# A minibinder for a Streptomyces DUF7848 domain-containing protein

The starting design is a helical minibinder of 90 residues that sits against a helix and adjoining loop of its target, a DUF7848 domain-containing protein from Streptomyces.

Starting design: MSEEEIEERFRGFSLEELLAAFVVAIKMKKKNPESRFLNRLIEILQKMIEEKIEEAEENGENEEEIEEIEEMFRRAKEEIEEALEEAQSN

Target: MSLGNEDDKPPLYSAECVQCPEKSEPHEEQESPELWCLMHAGRAHHWEFRGIVTNFFKVTPEEHLGQQ

The predicted pose of the binder on its target:
Amino acid sequence: MSLGNEDDKPPLYSAECVQCPEKSEPHEEQESPELWCLMHAGRAHHWEFRGIVTNFFKVTPEEHLGQQ
Amino acid sequence: MSEEEIEERFRGFSLEELLAAFVVAIKMKKKNPESRFLNRLIEILQKMIEEKIEEAEENGENEEEIEEIEEMFRRAKEEIEEALEEAQSN
Repeated sequence: MSLGNEDDKPPLYSAECVQCPEKSEPHEEQESPELWCLMHAGRAHHWEFRGIVTNFFKVTPEEHLGQQ
Repeated sequence: MSEEEIEERFRGFSLEELLAAFVVAIKMKKKNPESRFLNRLIEILQKMIEEKIEEAEENGENEEEIEEIEEMFRRAKEEIEEALEEAQSN
């Protein structure tokens, strides 16, 4: 049974440095976080990053009301 | 993004900083070998590094430092070629 939602939120992509608390802004495309990583590497000489994908889910009340 | 927009983002980077970015781009390419955007970034960084090396040679800057940077750049380029060959072998 799939979730029947009309959520228009696309996934957001961001990157975080593993070696410091800096992180990229979230973006709807992966290109900006990737570019951020390269710029950060050049400026800070940091080499390890984690990529983050934020997905949004909306569950309609009719699917989760205990009255089904 | 256009090449000009990407170059603007790296404007002001030193040769050492561009090389650091290039090395990270290679590592990211190894994990995502089919990324056309990473390929484009690598090509642009390569072009910018080559231009700065040529400018440094024309200005008569420290030849030993330039030779070291050229060797690091050559090794990094070999890593890209190896990664591409592995991606195409399957």

Binder residues Phe10, Ala21, Val24, Ala25 and Leu41 surround Leu38 of the target helix. To one side, binder Phe37 and Leu38 meet target Glu31 and Glu34; to the other, binder Glu16 and Ala20 reach target His45 and Trp47. Every structure and binding outcome here comes from computation, not experiment.

Each design changes the best binder so far, the incumbent, and is compared with it.

## Phe13 to Gln, Glu16 to Val

Do glutamine in place of Phe13 and valine in place of Glu16 raise binding? They don't; predicted binding falls sharply. The loop phenylalanine rests on target Met39 and Arg43, and the helix 2 glutamate on target His45. The variant cannot be placed reliably. Losing the aromatic ring is a plausible cause, though either change could be responsible.

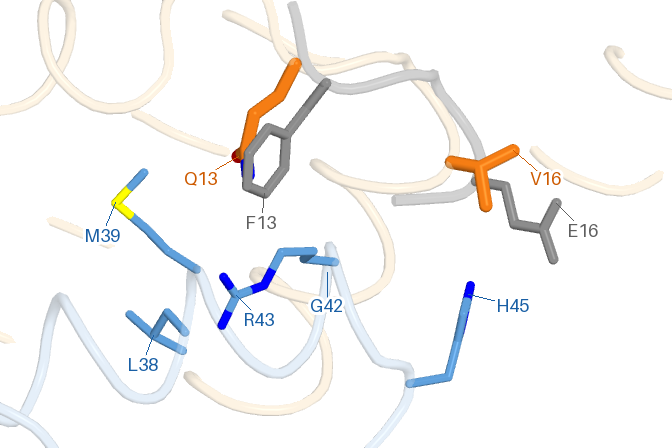
Gln13 and Val16 with target Met39, Arg43 and His45; old side chains are gray, new ones orange and target residues blue. Throughout, dashed lines are the polar contacts of just the one model drawn; the text counts only contacts that most of the models share.

## Ala21 to Gly

Does glycine in place of Ala21 favour binding or disfavour it? It is predicted to disfavour it, and no dependable bound structure emerges. Glycine removes the methyl group that touches target Leu38 and may also loosen helix 2.

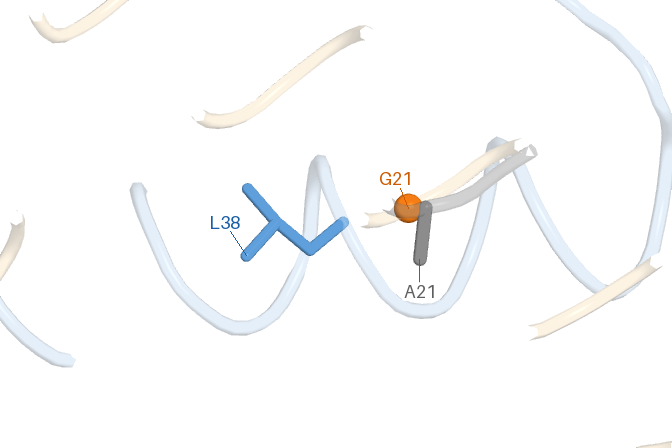
Glycine in place of Ala21, with target Leu38.

## Ser35 to Arg

Is arginine in place of Ser35 worth it? Probably, yes: a large gain in binding is predicted. The loop serine only grazes target Glu34, whereas arginine forms a salt bridge with it and lies against target Gln30, making a hydrogen bond. A long, positive side chain appears to suit this acidic patch. Arg35 is carried forward.

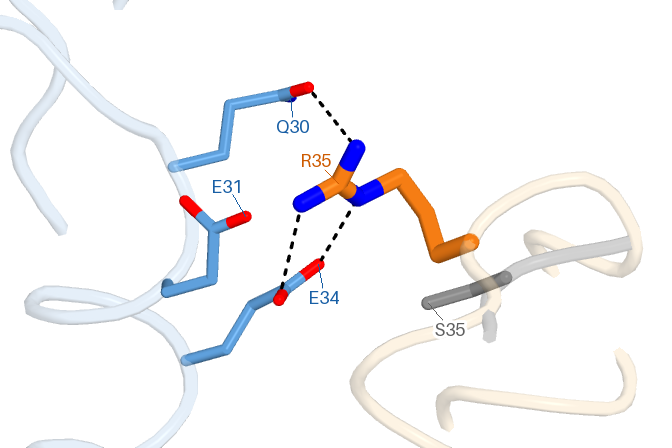
Arginine in place of Ser35, with target Gln30, Glu31 and Glu34.

## Val23 to Ile, Phe37 to Leu

Consider isoleucine in place of Val23 and leucine in place of Phe37. Do they raise, lower or preserve binding? They lower it greatly in the model. Position 23, in helix 2, has no lasting target contact either way, and position 37, in helix 3, still meets target Glu31. Binder Met1 gains contact with that glutamate, but binder Arg35 loses its hold on target Gln30, so the harm may be indirect.

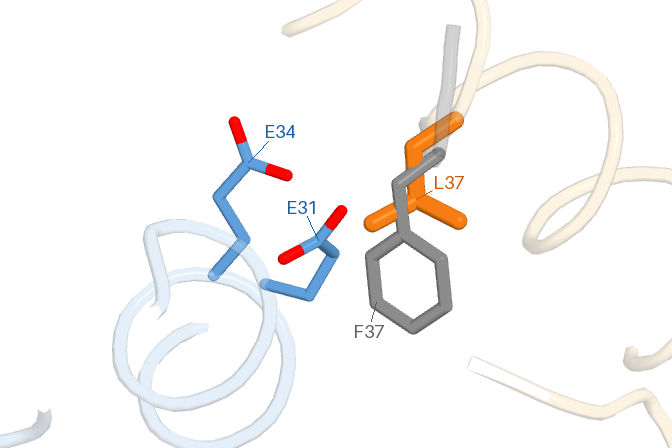
Leucine in place of Phe37, with target Glu31 and Glu34.

## Leu38 to Asn

Does asparagine in place of the binder's Leu38 weaken the interaction? Yes, the predicted interaction is much weaker. This helix 3 leucine lies against target Glu34, which asparagine hardly reaches, and binder Met28 also loses target Cys37. Nonpolar packing seems useful even beside glutamate, whose side chain has a hydrocarbon stem.

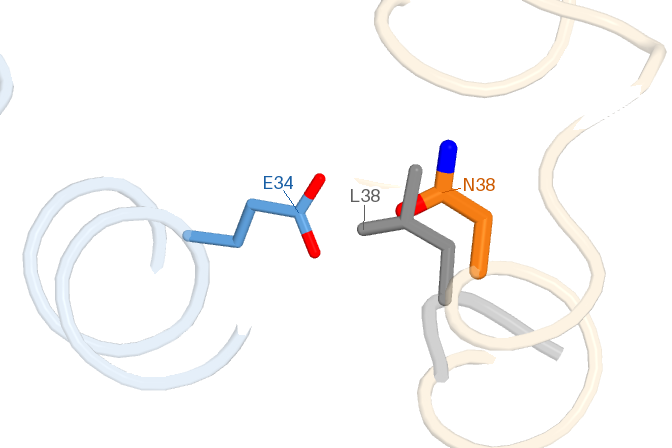
Asparagine in place of binder Leu38, with target Glu34.

## Phe10 to His, Leu41 to Arg

Would you regret ordering histidine in place of Phe10 with arginine in place of Leu41? Probably; computed binding is far worse, with no reliable placement. From helices 1 and 3, both original residues cover target Leu35 and Leu38, and the phenylalanine also covers target Met39. Polar replacements presumably suit this greasy patch poorly, though their separate effects are unknown.

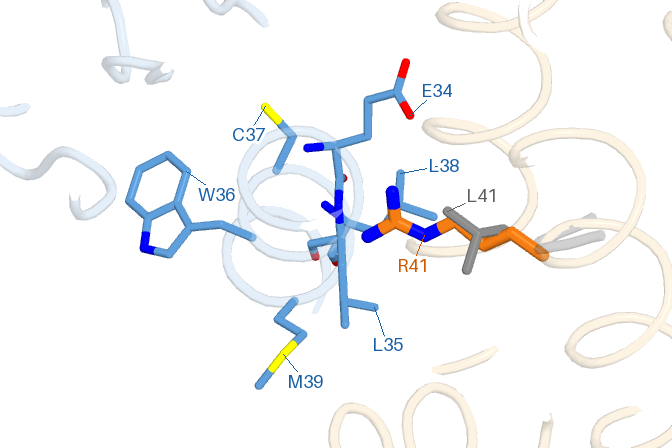
Arg41 overlaid on the earlier design's pose, with target Leu35, Leu38 and Met39.

## Arg9 to Asn

Does asparagine in place of Arg9 raise binding? It doesn't; predicted binding is about flat. Either side chain touches target Leu35 and Met39 from helix 1, suggesting that the positive charge contributes little. The incumbent keeps Arg9.

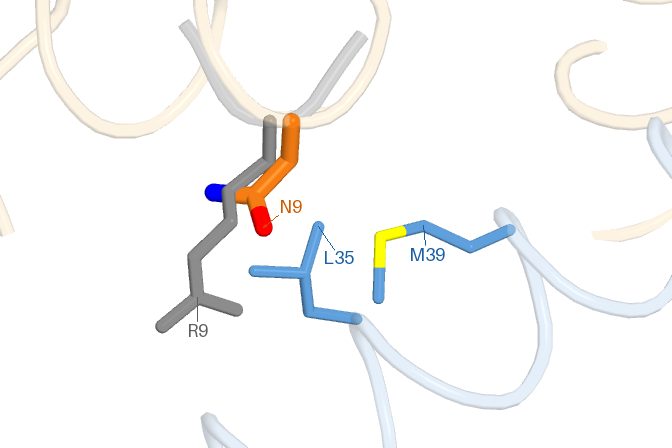
Asparagine in place of Arg9, with target Leu35 and Met39.

## Ala20 to Ile, Ala21 to Ser

Do isoleucine in place of Ala20 and serine in place of Ala21 favour binding or disfavour it? They are expected to favour it. Where Ala20 touches only target Trp47, isoleucine also reaches target Ala41, Gly42 and His45. Serine keeps the contact with target Leu38 and adds a hydrogen bond to its backbone. Fuller packing, the new bond or both may explain the gain. Both helix 2 changes are carried forward.

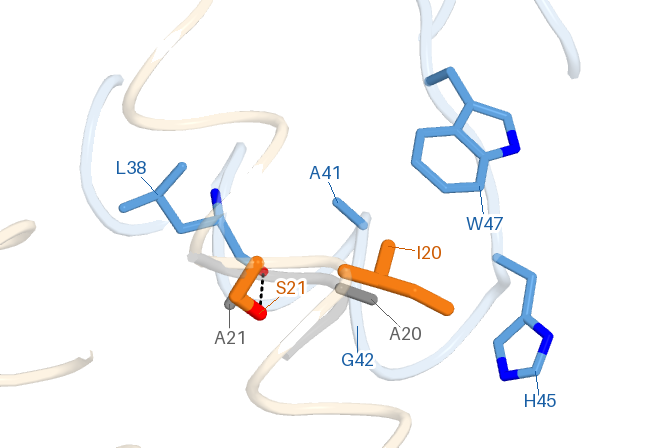
Ile20 and Ser21 with target Leu38, Ala41, Gly42, His45 and Trp47.

## Glu17 to His, Leu45 to Ile

Is histidine in place of Glu17, with isoleucine in place of Leu45, worth it? Probably not; binding is predicted to fall. In helix 2, histidine keeps the contact with target Gly42 and adds packing and a hydrogen bond to target His45. Binder position 45, in helix 3, only brushes target Leu38 either way. These contacts do not explain the loss.

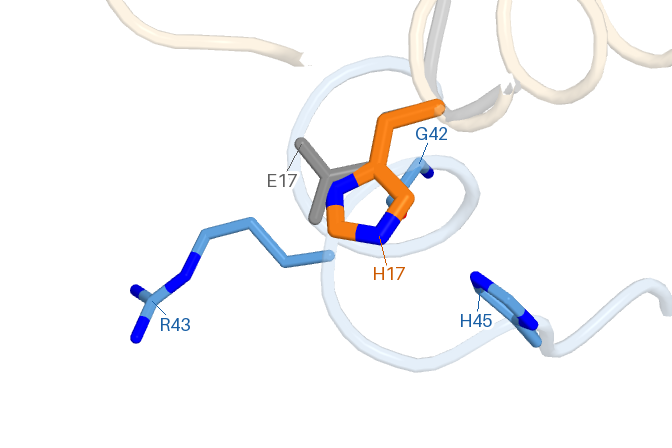
Histidine in place of Glu17, with target Gly42, Arg43 and His45.

## Lys47 to Glu, Glu82 to Arg

Consider glutamate in place of Lys47 and arginine in place of Glu82. Do they raise, lower or preserve binding? They roughly preserve predicted binding. These charge reversals, in helices 3 and 4, involve no persistent target contact before or after. Neither is kept.

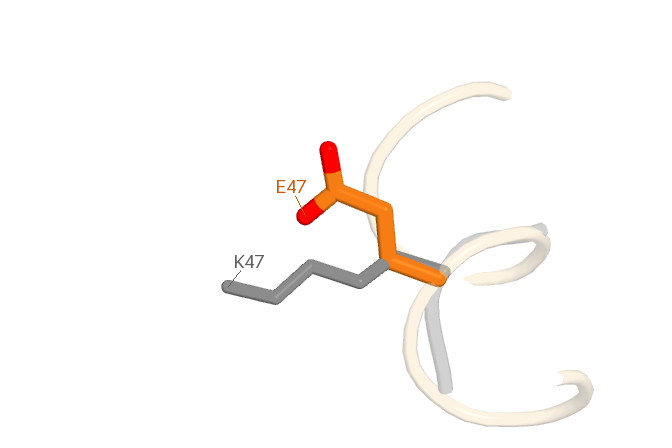
Glutamate in place of Lys47, with no target residue near enough to draw.

## Phe13 to Tyr, Ile53 to Val

Do tyrosine in place of Phe13 and valine in place of Ile53 weaken the interaction? No, the modelled interaction tightens. Tyrosine retains the ring's contacts with target Met39, Gly42 and Arg43 and adds a hydrogen bond to the Met39 backbone. Binder Glu17 also gains contact with target Arg43. Position 53, in helix 3, stays off the interface, so tyrosine is the likelier cause, though it is not tested alone. Both changes are carried forward.

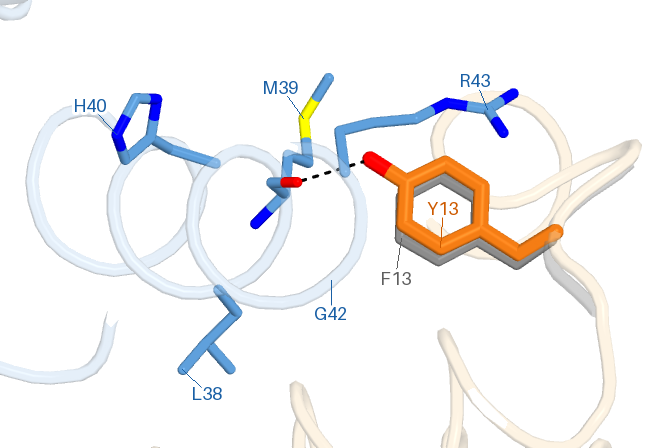
Tyrosine in place of Phe13, with target Met39, Gly42 and Arg43.

## Leu38 to Asp, Leu41 to Asp

Would you regret ordering aspartates in place of binder Leu38 and Leu41? Probably; predicted binding gets much worse. Leucine packing on target Glu34, Leu35 and Leu38 gives way to likely repulsion, with Asp38 near target Glu34 and Asp41 near target Glu31. Binder Arg40 gains a salt bridge to target Glu31, but binder Arg35 loses its own, along with its packing on target Gln30.

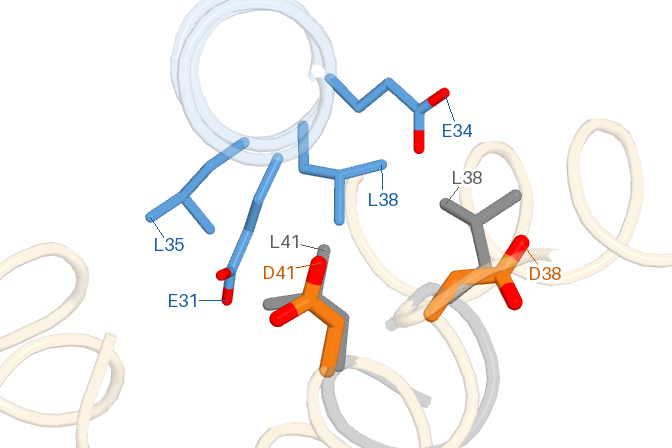
Asp38 and Asp41 with target Glu31, Glu34, Leu35 and Leu38.

## Val24 to Leu, Lys27 to Arg

Do leucine in place of Val24 and arginine in place of Lys27 raise binding? They don't; computed binding drops steeply. From helix 2, valine nestles among target Leu38, Ala41, Trp47 and Phe49, while leucine keeps only Ala41 and Trp47. Position 27 makes no sustained contact either way. Hydrogen bonds appear to target Ser32 and Arg43, but binder Phe10, Tyr13 and Ile20 each lose some packing, suggesting a shifted fit.

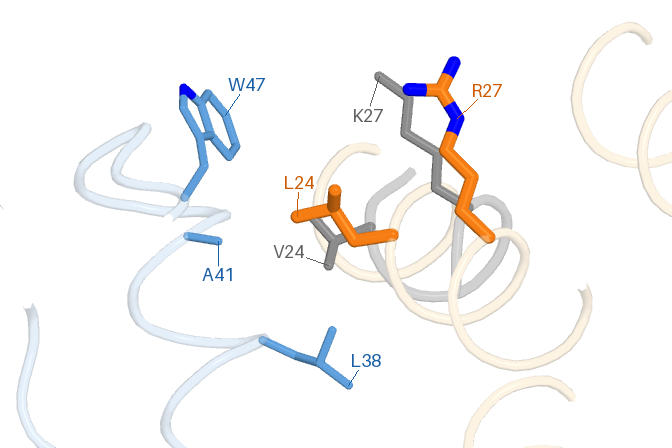
Leu24 and Arg27 with target Leu38, Ala41 and Trp47, the old binder overlaid on the new pose.

## Val24 to Leu

Does leucine in place of Val24, alone, favour binding or disfavour it? It strongly disfavours predicted binding, leaving no trustworthy bound structure. This change is therefore enough to do the harm. The hollow between target Leu38, Ala41, Trp47 and Phe49 probably fits compact valine but not the longer leucine.

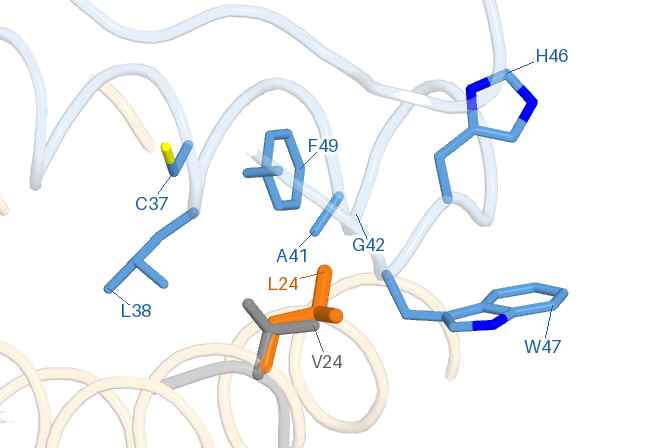
Leu24 overlaid on the earlier design's pose, with target Leu38, Ala41, Trp47 and Phe49.

## Glu8 to Arg, Glu71 to Arg

Are arginines in place of Glu8 and Glu71 worth it? Not for binding; little difference is expected. Neither position, in helices 1 and 4, engages the target before or after, and positive charge without a partner seems to add nothing. The incumbent stays.

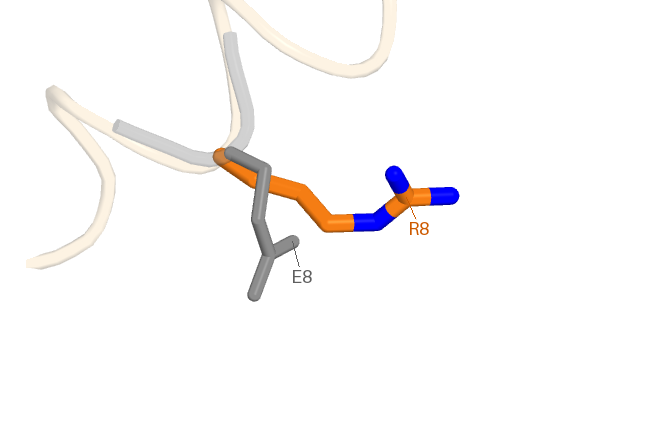
Arginine in place of Glu8, with no target residue near enough to draw.

## Val24 to Leu, Glu34 to Gly

Consider leucine in place of Val24 and glycine in place of the binder's Glu34. Do they raise, lower or preserve binding? They lower predicted binding severely, and the binder's placement is uncertain. The loop glutamate has no stable target contact to lose. Leucine probably remains the problem, and glycine does not rescue it.

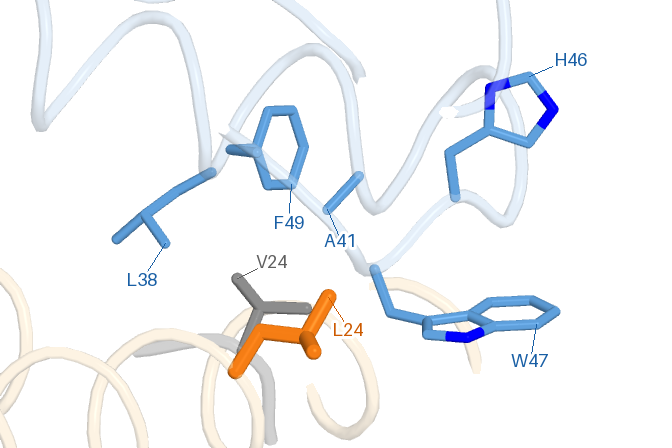
Leu24 laid onto the earlier design's pose, with target Leu38, Ala41, Trp47 and Phe49.

## Glu17 to Thr, Ile20 to His

Do threonine in place of Glu17 and histidine in place of Ile20 weaken the interaction? Yes, by a wide margin in the model. Threonine still touches target Gly42 but loses glutamate's packing and salt bridge with target Arg43. Histidine hydrogen-bonds to target His45 but gives up target Ala41 and Gly42. Either loss along helix 2 could outweigh the new bond.

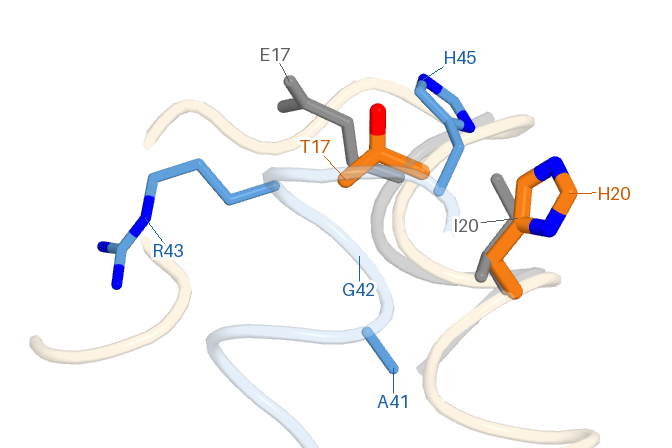
Thr17 and His20 with target Ala41, Gly42, Arg43 and His45.

## Lys47 to Glu

Would you regret ordering glutamate in place of Lys47 alone? Not really; predicted binding is essentially unchanged. Neither side chain holds the target from this part of helix 3, which probably explains why its charge matters so little. Lys47 stays.

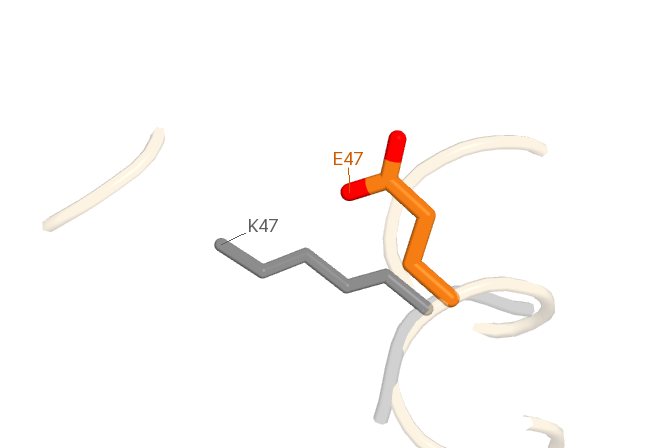
Glutamate in place of Lys47, with no target residue in drawing range.

## What this target wants from a binder

The best design carries Tyr13, Ile20, Ser21, Arg35 and Val53. It is predicted to bind far better than the start, with a confidently modelled interface.

Final design: MSEEEIEERFRGYSLEELLISFVVAIKMKKKNPERRFLNRLIEILQKMIEEKVEEAEENGENEEEIEEIEEMFRRAKEEIEEALEEAQSN

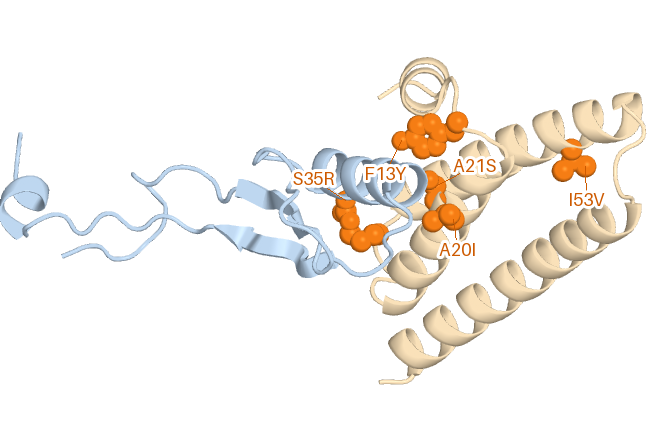
The final complex, with the target pale blue, the binder pale orange and side chains that differ from the start as orange spheres.

The predictions favour a nonpolar core over target Leu35, Leu38 and Met39, supplied by binder Phe10 and Leu41, with compact Val24 reaching target Trp47 and Phe49. Alongside it, binder Leu38 and Met28 lie against target Glu34, and binder Phe37 against target Glu31.

At the edge, the clearest predicted gain comes from a long, positive side chain at binder position 35, facing target Gln30, Glu31 and Glu34. Paired changes give less direct support to a larger nonpolar residue at binder position 20, to Ser21 and aromatic Tyr13 as hydrogen-bond partners for the target backbone, and to keeping acidic Glu17 beside target Arg43.

In the binder, the predictions disfavour leucine at 24, glycine at 21 and asparagine at 38. Designs with polar residues over the greasy patch, or acids beside the target's glutamates, also fare badly. New hydrogen bonds to target His45 do not ensure a gain, and the charge reversals tried away from the interface leave predicted binding about where it is.